Designing a nanobody against a retron HNH endonuclease

The target is a putative HNH endonuclease from a Corynebacterium retron system, possibly one domain of it.

Target sequence: MSESDEGSLCHYCERSIKWKKDRYSIDHLFPRHRFPDRTFDWANLYLSCKTPDHCEQYKDAPGHPDYDPADLVRPDVDDPDRFFQFLSDGRVIPRPGIREPDRHRAETTIEVLNLNCPRLVTSRRQVVSMAEAIVSEVMELSGLSPDEREELLRLEIRDARSDLSRIAHGTVARHYFFYFRWADCDEVSTSPSKP

Starting nanobody: QVQLQESGGGLVQPGGSLRLSCAASGSDTIFPRMGWYRQPPGKQREWVATIKKDGSPYYADSVKGRFAISRDNAKNTVYLQMNDLKPEDTAVYYCNARQGFQMSWGQGTQVTVSS

Computed backbone of the complex, before any changes:
């Protein structure tokens, strides 16, 4: 593995950032020009990819609508599952049934960071397709008893899930595996991946 | 780009043994999971065995007690020791390796069990 493969994930959208190949920044959630007293506040700093159509560059681009940074969902302290549902088509929506002020925070974050731009929807859909392929391959195998198929499926999903924090767009994959698990159980009423 | 290459297939009489090998190249990564699948003539692919990075093995019921999966992490290689072979074990045997959602397949090696 070369040094060019070293990197991390964008705190806002989960895209892969390679230190030597990609553009990135340390974003001030409370922008410096509006909140200069927060410039060196550790709770105010997030790693962001630098792409004009989403995340930090979109959030603070000239001419974009004003927003209150306190309304944004915070990547380091907020649980994204409290605020968002990631759909199998690659879109993200506010989690159904959440109440104010969390609904406003989810809506504001999606809009301000442009989390449903075509690039991100496409990237998340690709990750869903890989998760679907894991399940599909087990379901297409022949010669398995139902118990063997369930055991193999659990093994494959468990190992895939154990790596989600390290991969780009791991949250949409986690949402897919959560909903599939419910779809395979007797409790089918809680399958939120179907809008 | 990960490449998987199986070897060790061949023709064997019922009751005989074969040892399959599958070497991974193109990555220094030790895969969390490697495994063996087979495709009998005219049938869909079947799971045979899986082995985790720590050496924990899992087997399909049809091969338990007869097949043993193992791996050598230093060589990035997985093995399948097949004993007490039966005509129904005849198939193309494929290895695979998974890391996260990345799944790689070998090209297959033919095993034929015939008197």
């Amino acid at each position: 593995m070369s040094e060019s493969d070293e990197g991390s994930l964008c705190h806002y959208c989960e895209r892969s950032i390679k230190w030597k190949k990609d553009r990135y920044s340390i974003d001030h959630l409370f922008p410096r020009h509006r909140f200069p007293d927060r410039t060196f506040d550790w709770a105010n700093l997030y790693l962001s990819c630098k792409t004009p159509d989403h995340c930090e560059q979109y959030k603070d681009a000239p001419g974009h609508p004003d927003y209150d940074p306190a309304d944004l969902v915070r990547p380091d302290v907020d649980d994204p599952d409290r605020f968002f549902q990631f759909l199998s088509d690659g879109r993200v929506i506010p989690r159904p049934g959440i109440r104010e002020p969390d609904r406003h925070r989810a809506e504001t974050t999606i809009e301000v960071l442009n989390l449903n731009c075509p690039r991100l929807v496409t990237s998340r859909r690709q990750v869903v397709s890989m998760a679907e392929a894991i399940v599909s391959e087990v379901m297409e195998l022949s010669g398995l008893s139902p118990d063997e198929r369930e055991e193999l499926l659990r093994l494959e999903i468990r190992d895939a899930r154990s790596d989600l924090s390290r991969i780009a767009h791991g949250t949409v994959a986690r949402h897919y595996f959560f909903y599939f698990r419910w779809a395979d159980c007797d409790e089918v009423s809680t399958s939120p991946s179907k809008p | 780009q990960v490449q998987l290459q199986e070897s060790g297939g061949g023709l064997v009489q019922p009751g005989g043994s074969l040892r399959l090998s599958c070497a991974a190249s193109g990555s220094d990564t030790i895969f969390p999971r490697m495994g063996w699948y087979r495709q009998p003539p005219g049938k869909q692919r079947e799971w045979v065995a899986t082995i985790k990075k720590d050496g924990s093995p899992y087997y399909a019921d049809s091969v338990k007690g007869r097949f043993a999966i193992s791996r050598d992490n230093a060589k990035n290689t997985v093995y399948l020791q097949m004993n007490d072979l039966k005509p129904e074990d005849t198939a193309v045997y494929y290895c695979n390796a998974r890391q996260g959602f990345q799944m790689s397949w070998g090209q297959g090696t033919q095993v034929t069990v015939s008197s």

The site is mostly helical, mixing nonpolar residues such as Met130, Ile134 and Leu152 with acidic Glu156, Asp159 and Asp163. Numbering runs sequentially along each chain, without an antibody scheme. Below, residues above 115 are the target's and the rest the binder's, unless stated. Structures and effects come from a prediction model and its interface score, and none is confirmed by experiment. Each mutant is built on, and compared with, the best design so far.

What do Arg33Met in CDR1 and Phe101Tyr in CDR3 do? The mutant is inferior by the score. Arg33 had a salt bridge to Asp159, and Phe101 lay among nonpolar residues including Met130, Leu164 and Phe177. Losing the charge or burying a hydroxyl could hurt, but the model cannot place this mutant reliably.

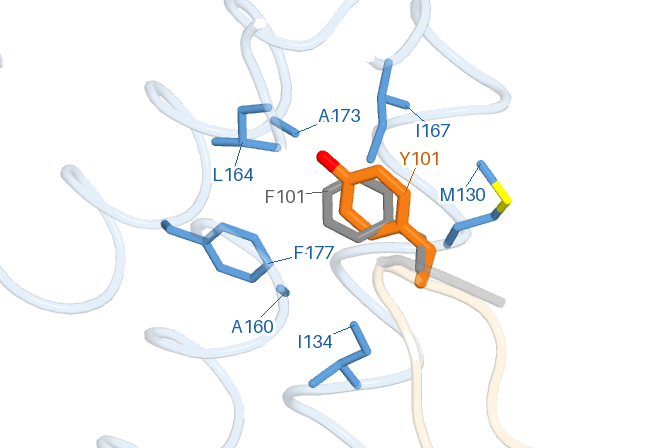
Phe101Tyr near Met130, Leu164 and Phe177, with the old side chain gray, the new orange and target residues blue. Here and below, any dashes link polar atoms that lie close in one sampled model; the discussion ignores those that don't recur across predictions.

How about Arg33Val with Tyr58Gln in CDR2? They are predicted to diminish binding greatly. Valine cannot pair with Asp159, and glutamine lacks the ring that rested against Leu155. With the pose again uncertain, these explanations are tentative.

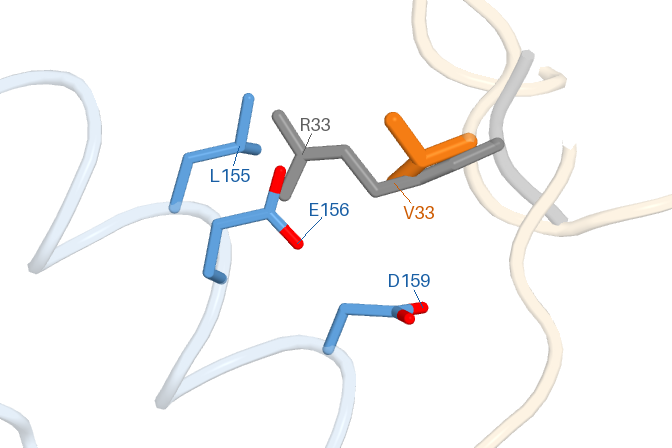
Arg33Val beside Leu155, Glu156 and Asp159.

What follows from Gln99Glu and Gly100Ile in CDR3? The score is essentially unchanged, so the starting design stays. Both original residues only grazed the target. Glu99 finds no lasting partner, while Ile100 meets Asp163 and Ile167. Phe101 loses some packing, perhaps cancelling that gain.

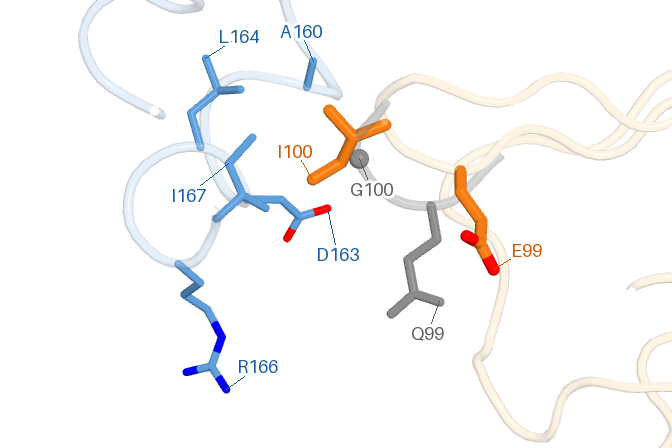
Gly100Ile and Gln99Glu near Asp163, Arg166 and Ile167.

Does Arg33Lys with Phe101Trp change matters? This pair is predicted to diminish binding. Lysine keeps the charge that faced Asp159 and tryptophan enlarges the ring in the nonpolar patch, but no dependable pose emerges to show which matters.

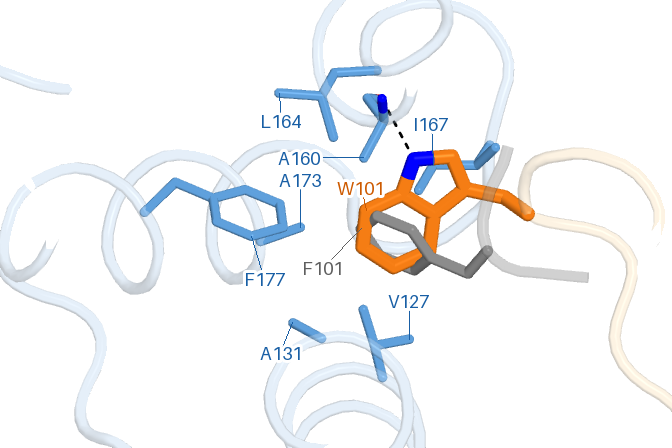
Phe101Trp near Leu164, Ile167 and Phe177.

What of Lys52Arg in CDR2 with Gly100Phe? The mutant is superior by the score and becomes the best design so far. Lys52 sat near the like-charged Arg158, whereas Arg52 bridges to Glu156 and Asp159 and lies along Leu152 and Leu155. Phe100 reaches Ile134, Leu164, Ile167 and Phe177. Charge pairing and nonpolar burial could both contribute.

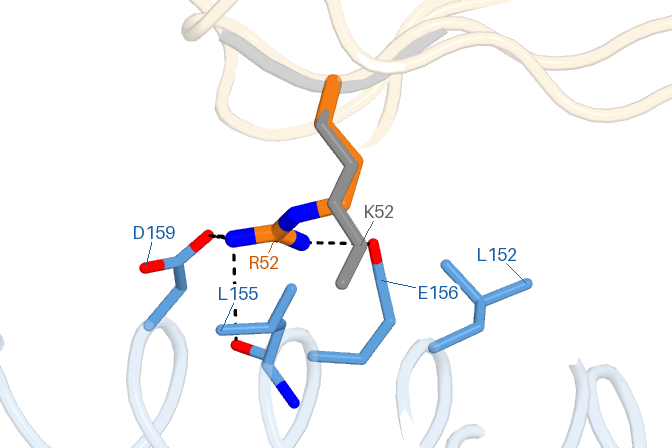
Lys52Arg near Leu152, Leu155, Glu156 and Asp159, with the old binder overlaid on the new pose.

And if we make Arg52Met and Phe100Trp? Predicted binding holds level, and neither is kept. Met52 gives up the salt bridges but still touches both leucines, while Trp100 covers much the same patch as phenylalanine. Packing may matter as much as charge at position 52.

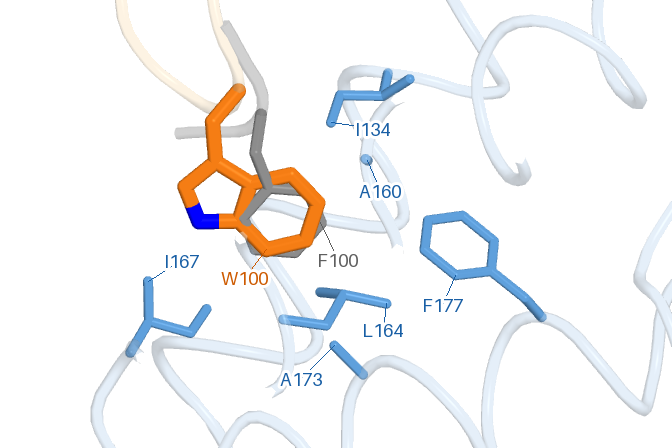
Phe100Trp among Ala160, Leu164, Ile167 and Phe177.

Where do Pro32Leu in CDR1 and Tyr58Ser lead? By the score, to an inferior design. Pro32 rested against Asp159, and Tyr58 against Leu144, Glu148 and Leu152. Their replacements only brush the target and the binder shifts, suggesting lost support from these rings.

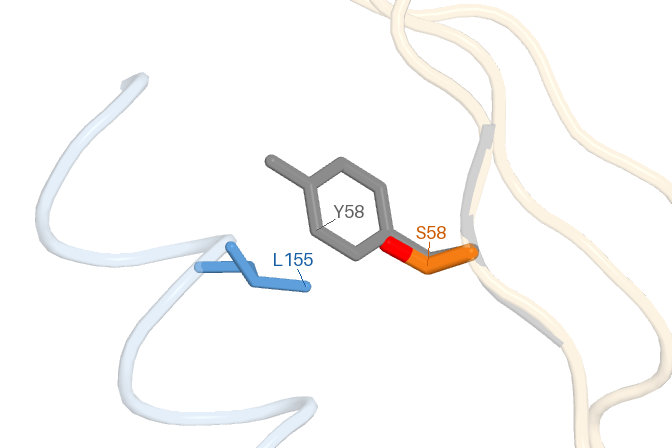
Tyr58Ser near Leu155, with the old binder overlaid on the new pose.

How do Tyr58His and Gln99Tyr fare? They are predicted to diminish binding. His58 hydrogen-bonds to Glu151 and touches Leu155, but leaves tyrosine's former partners as the binder moves. Tyr99 stays peripheral, like the glutamine. The new bond apparently fails to repay the lost packing.

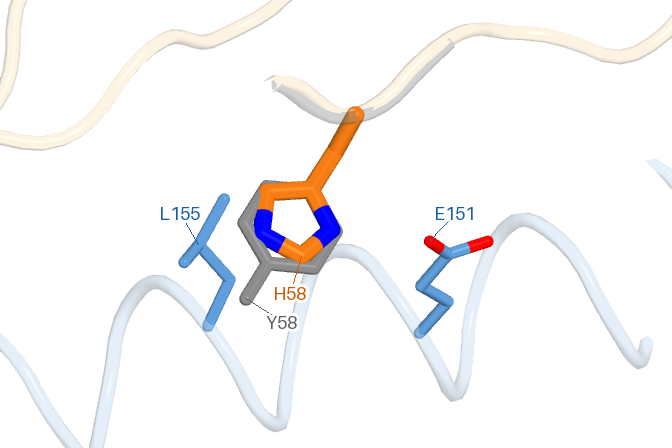
Tyr58His beside Glu151 and Leu155, with the old binder overlaid on the new pose.

What happens with Tyr58Leu and Phe101Leu? The score registers no real difference, and both are set aside. In a shifted pose, Leu58 touches only Leu155. Phe101 had been contacting Val127, Met130 and Ile167; Leu101 gives up Val127 but adds Ile134, Leu164 and Phe177. A gain here might mask a loss at position 58.

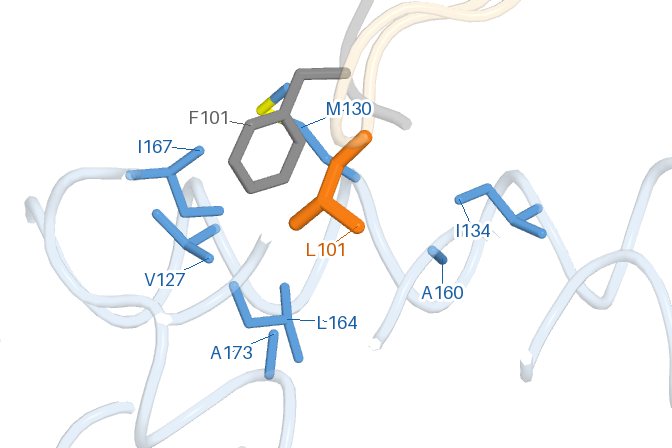
Phe101Leu among Met130, Ile134, Leu164 and Ile167.

What about Tyr58Asn with Phe101Trp? The result is inferior by the score. The small, polar Asn58 retains only Leu144. Trp101 spreads across the nonpolar patch and hydrogen-bonds to the Ala160 backbone, so wider contact does not guarantee a better design.

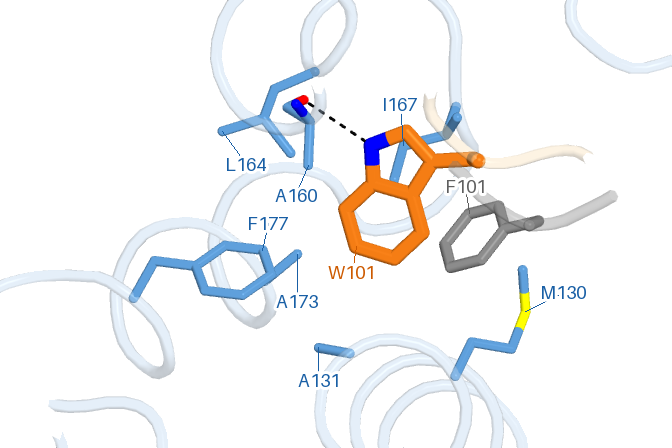
Phe101Trp near Met130, Ala160 and Phe177.

How does Ser56Thr in CDR2 combine with Phe101Leu? The pair is predicted to boost binding, and both are carried forward. Neither serine nor threonine holds a steady contact at position 56. Leu101 nestles against Met130, Leu164 and Phe177, while Tyr37 gains a hydrogen bond to Glu137 and Arg98 a salt bridge to Glu156. Leucine may fit better beside Phe100, though its effect is not isolated.

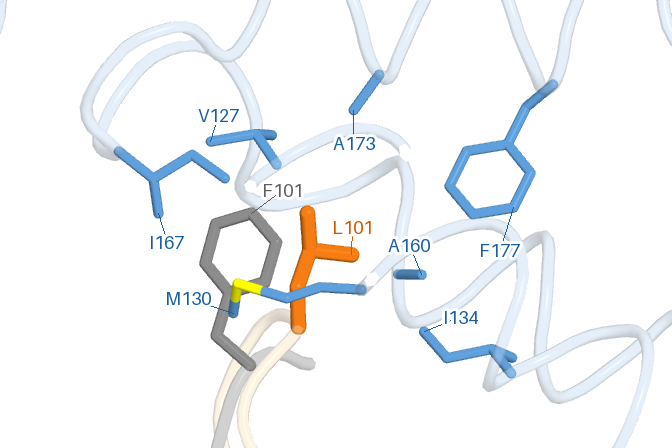
Phe101Leu near Met130, Ile167 and Phe177.

What do we get from Tyr58Trp and Phe100Asn? A tie by the score, so neither is adopted. Trp58 covers Glu148, Glu151 and Leu152 but lacks tyrosine's hydrogen bond to Glu151. Phe100, by now lying against Asp163 and Ile167, gives way to an asparagine that keeps Ile167. A new Lys64 salt bridge to Glu148 may offset the losses.

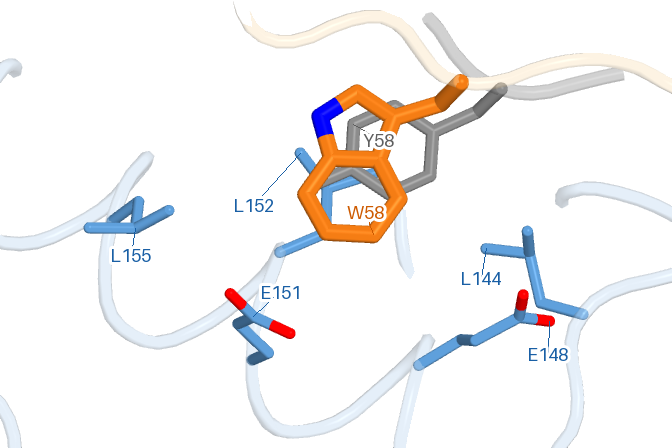
Tyr58Trp beside Glu148, Glu151 and Leu152.

What is the effect of Arg52Trp with Arg98Leu in CDR3? The mutant is superior by the score and becomes the best design so far. Both arginines bridged to Glu156, and Arg52 also paired with Asp159 while sitting near Arg158. Trp52 lies across Leu152, Leu155, Glu156 and Asp159, and Leu98 keeps the Ile134 contact. The binder shifts, pairing Asp28 with Arg166. Broad packing and less charge repulsion plausibly outweigh the lost bridges.

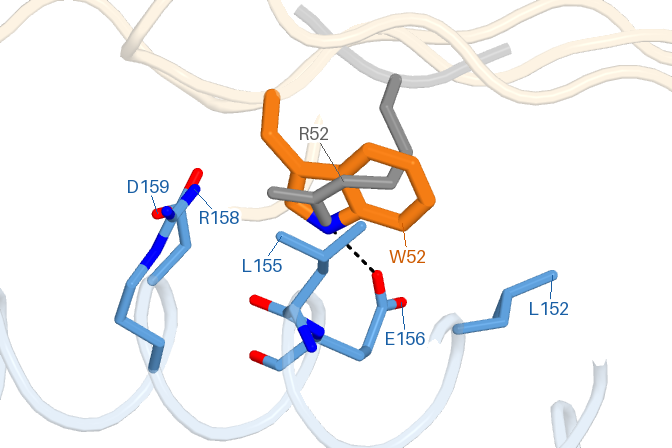
Arg52Trp beside Leu152, Leu155, Glu156, Arg158 and Asp159.

And Asp54Thr in CDR2 with Gln99Gly? Binding is predicted to diminish sharply. Asp54 had a salt bridge to Arg158, while Gln99 only skimmed Asp163. Neither replacement holds a contact, and the binder moves, breaking the bridges from Asp28 to Arg166 and Lys53 to Asp163. The lost charge is a likely cause, though glycine may also loosen CDR3.

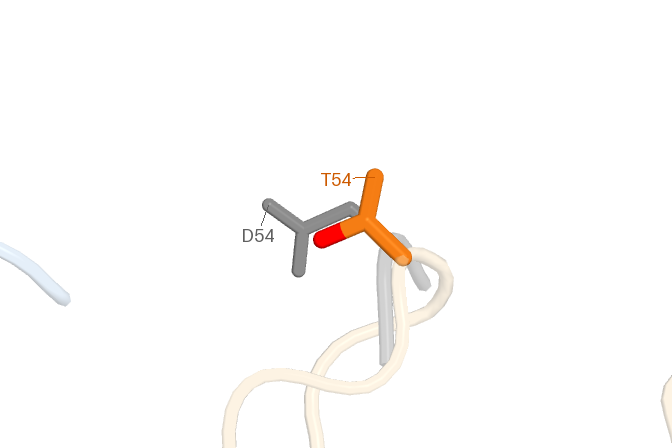
Asp54Thr, with the old binder overlaid on the new pose and no target residue close enough to draw.

How do Thr50Leu in CDR2 and Leu98Asn compare? They are inferior by the score. Leu50 reaches Leu152, where threonine had no steady partner, and Asn98 trades packing against Ile134 for a hydrogen bond to Glu156. The binder shifts and loses the Asp28 bridge, which these gains apparently cannot offset.

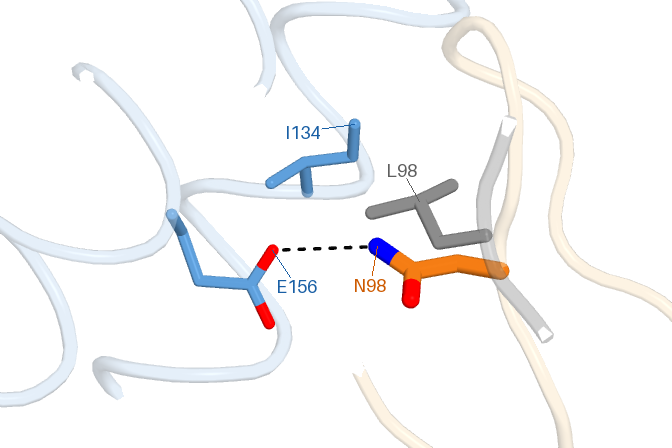
Leu98Asn near Ile134 and Glu156.

What if Trp52Lys and Leu101Phe restore two starting residues? The reversal is predicted to diminish binding. Lys52 bridges to Glu156 and Asp159, and Phe101 touches more of the patch than leucine did, so their own contacts do not explain the result. Lys53 losing its hold on Asp159 and Asp163 may contribute.

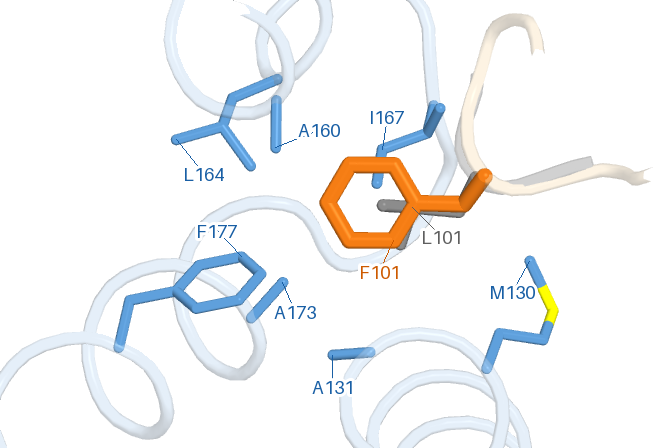
Leu101Phe among Met130, Leu164, Ile167 and Phe177.

What comes of Asp28Trp in CDR1 with Asp54Pro? The mutant is far inferior by the score. The salt bridges to Arg166 and Arg158 both vanish: Trp28 merely grazes the target's Met1, and Pro54 has no stable partner. The pose shifts, suggesting that these charge pairs help position the binder, although proline could also distort CDR2.

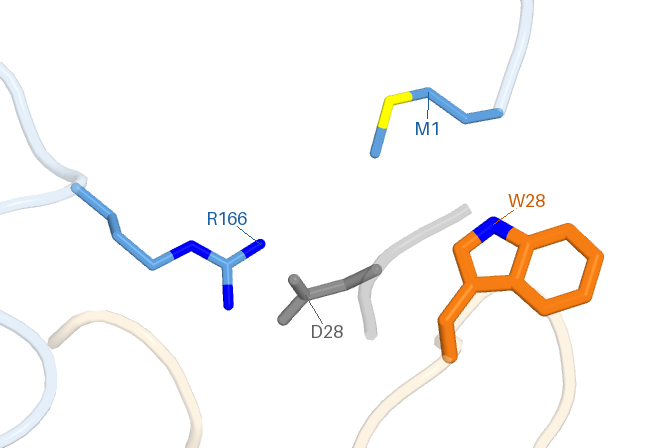
Asp28Trp with the target's Met1 and Arg166.

What do Ser27Arg in CDR1 and Leu101Ala bring? They are predicted to diminish binding greatly. Position 27 makes no steady contact with either side chain. Alanine only brushes Met130 and Ile134, abandoning Leu164, Ile167 and Phe177, and the binder moves. An underfilled patch is the likeliest explanation.

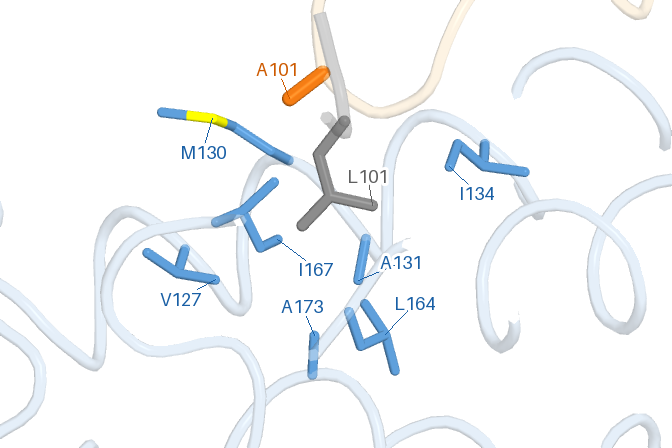
Leu101Ala near Met130, Ile134, Leu164 and Ile167.

The best design overall carries Lys52Trp, Ser56Thr, Arg98Leu, Gly100Phe and Phe101Leu. It is far superior to the start by the score, with a moderately confident predicted interface.

Final nanobody: QVQLQESGGGLVQPGGSLRLSCAASGSDTIFPRMGWYRQPPGKQREWVATIWKDGTPYYADSVKGRFAISRDNAKNTVYLQMNDLKPEDTAVYYCNALQFLQMSWGQGTQVTVSS

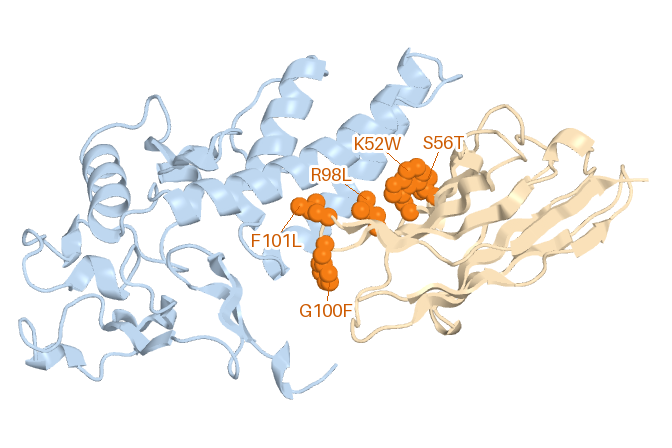
The final complex, with the target pale blue, the binder pale orange and side chains that differ from the start as orange spheres.

So what does this target want? The predictions favor nonpolar anchors: Leu101 in the patch formed by Met130, Ile134, Leu164, Ile167 and Phe177, Leu98 against Ile134, and Trp52, Tyr58 and framework Trp47 around Leu152. Phe100 lies against Asp163, Arg166 and Ile167, though that position seems more tolerant. Around these anchors, the predictions favor complementary charges: Asp28 with Arg166, Asp54 with Arg158, Lys53 with Asp163, and Arg33 with Glu156.

Because mutations came in pairs, individual preferences remain inferences. The predictions argue against replacing Arg33, Asp28 or Asp54, putting smaller polar residues at 58 or 98, and either shrinking position 101 to alanine or enlarging it to tyrosine or tryptophan.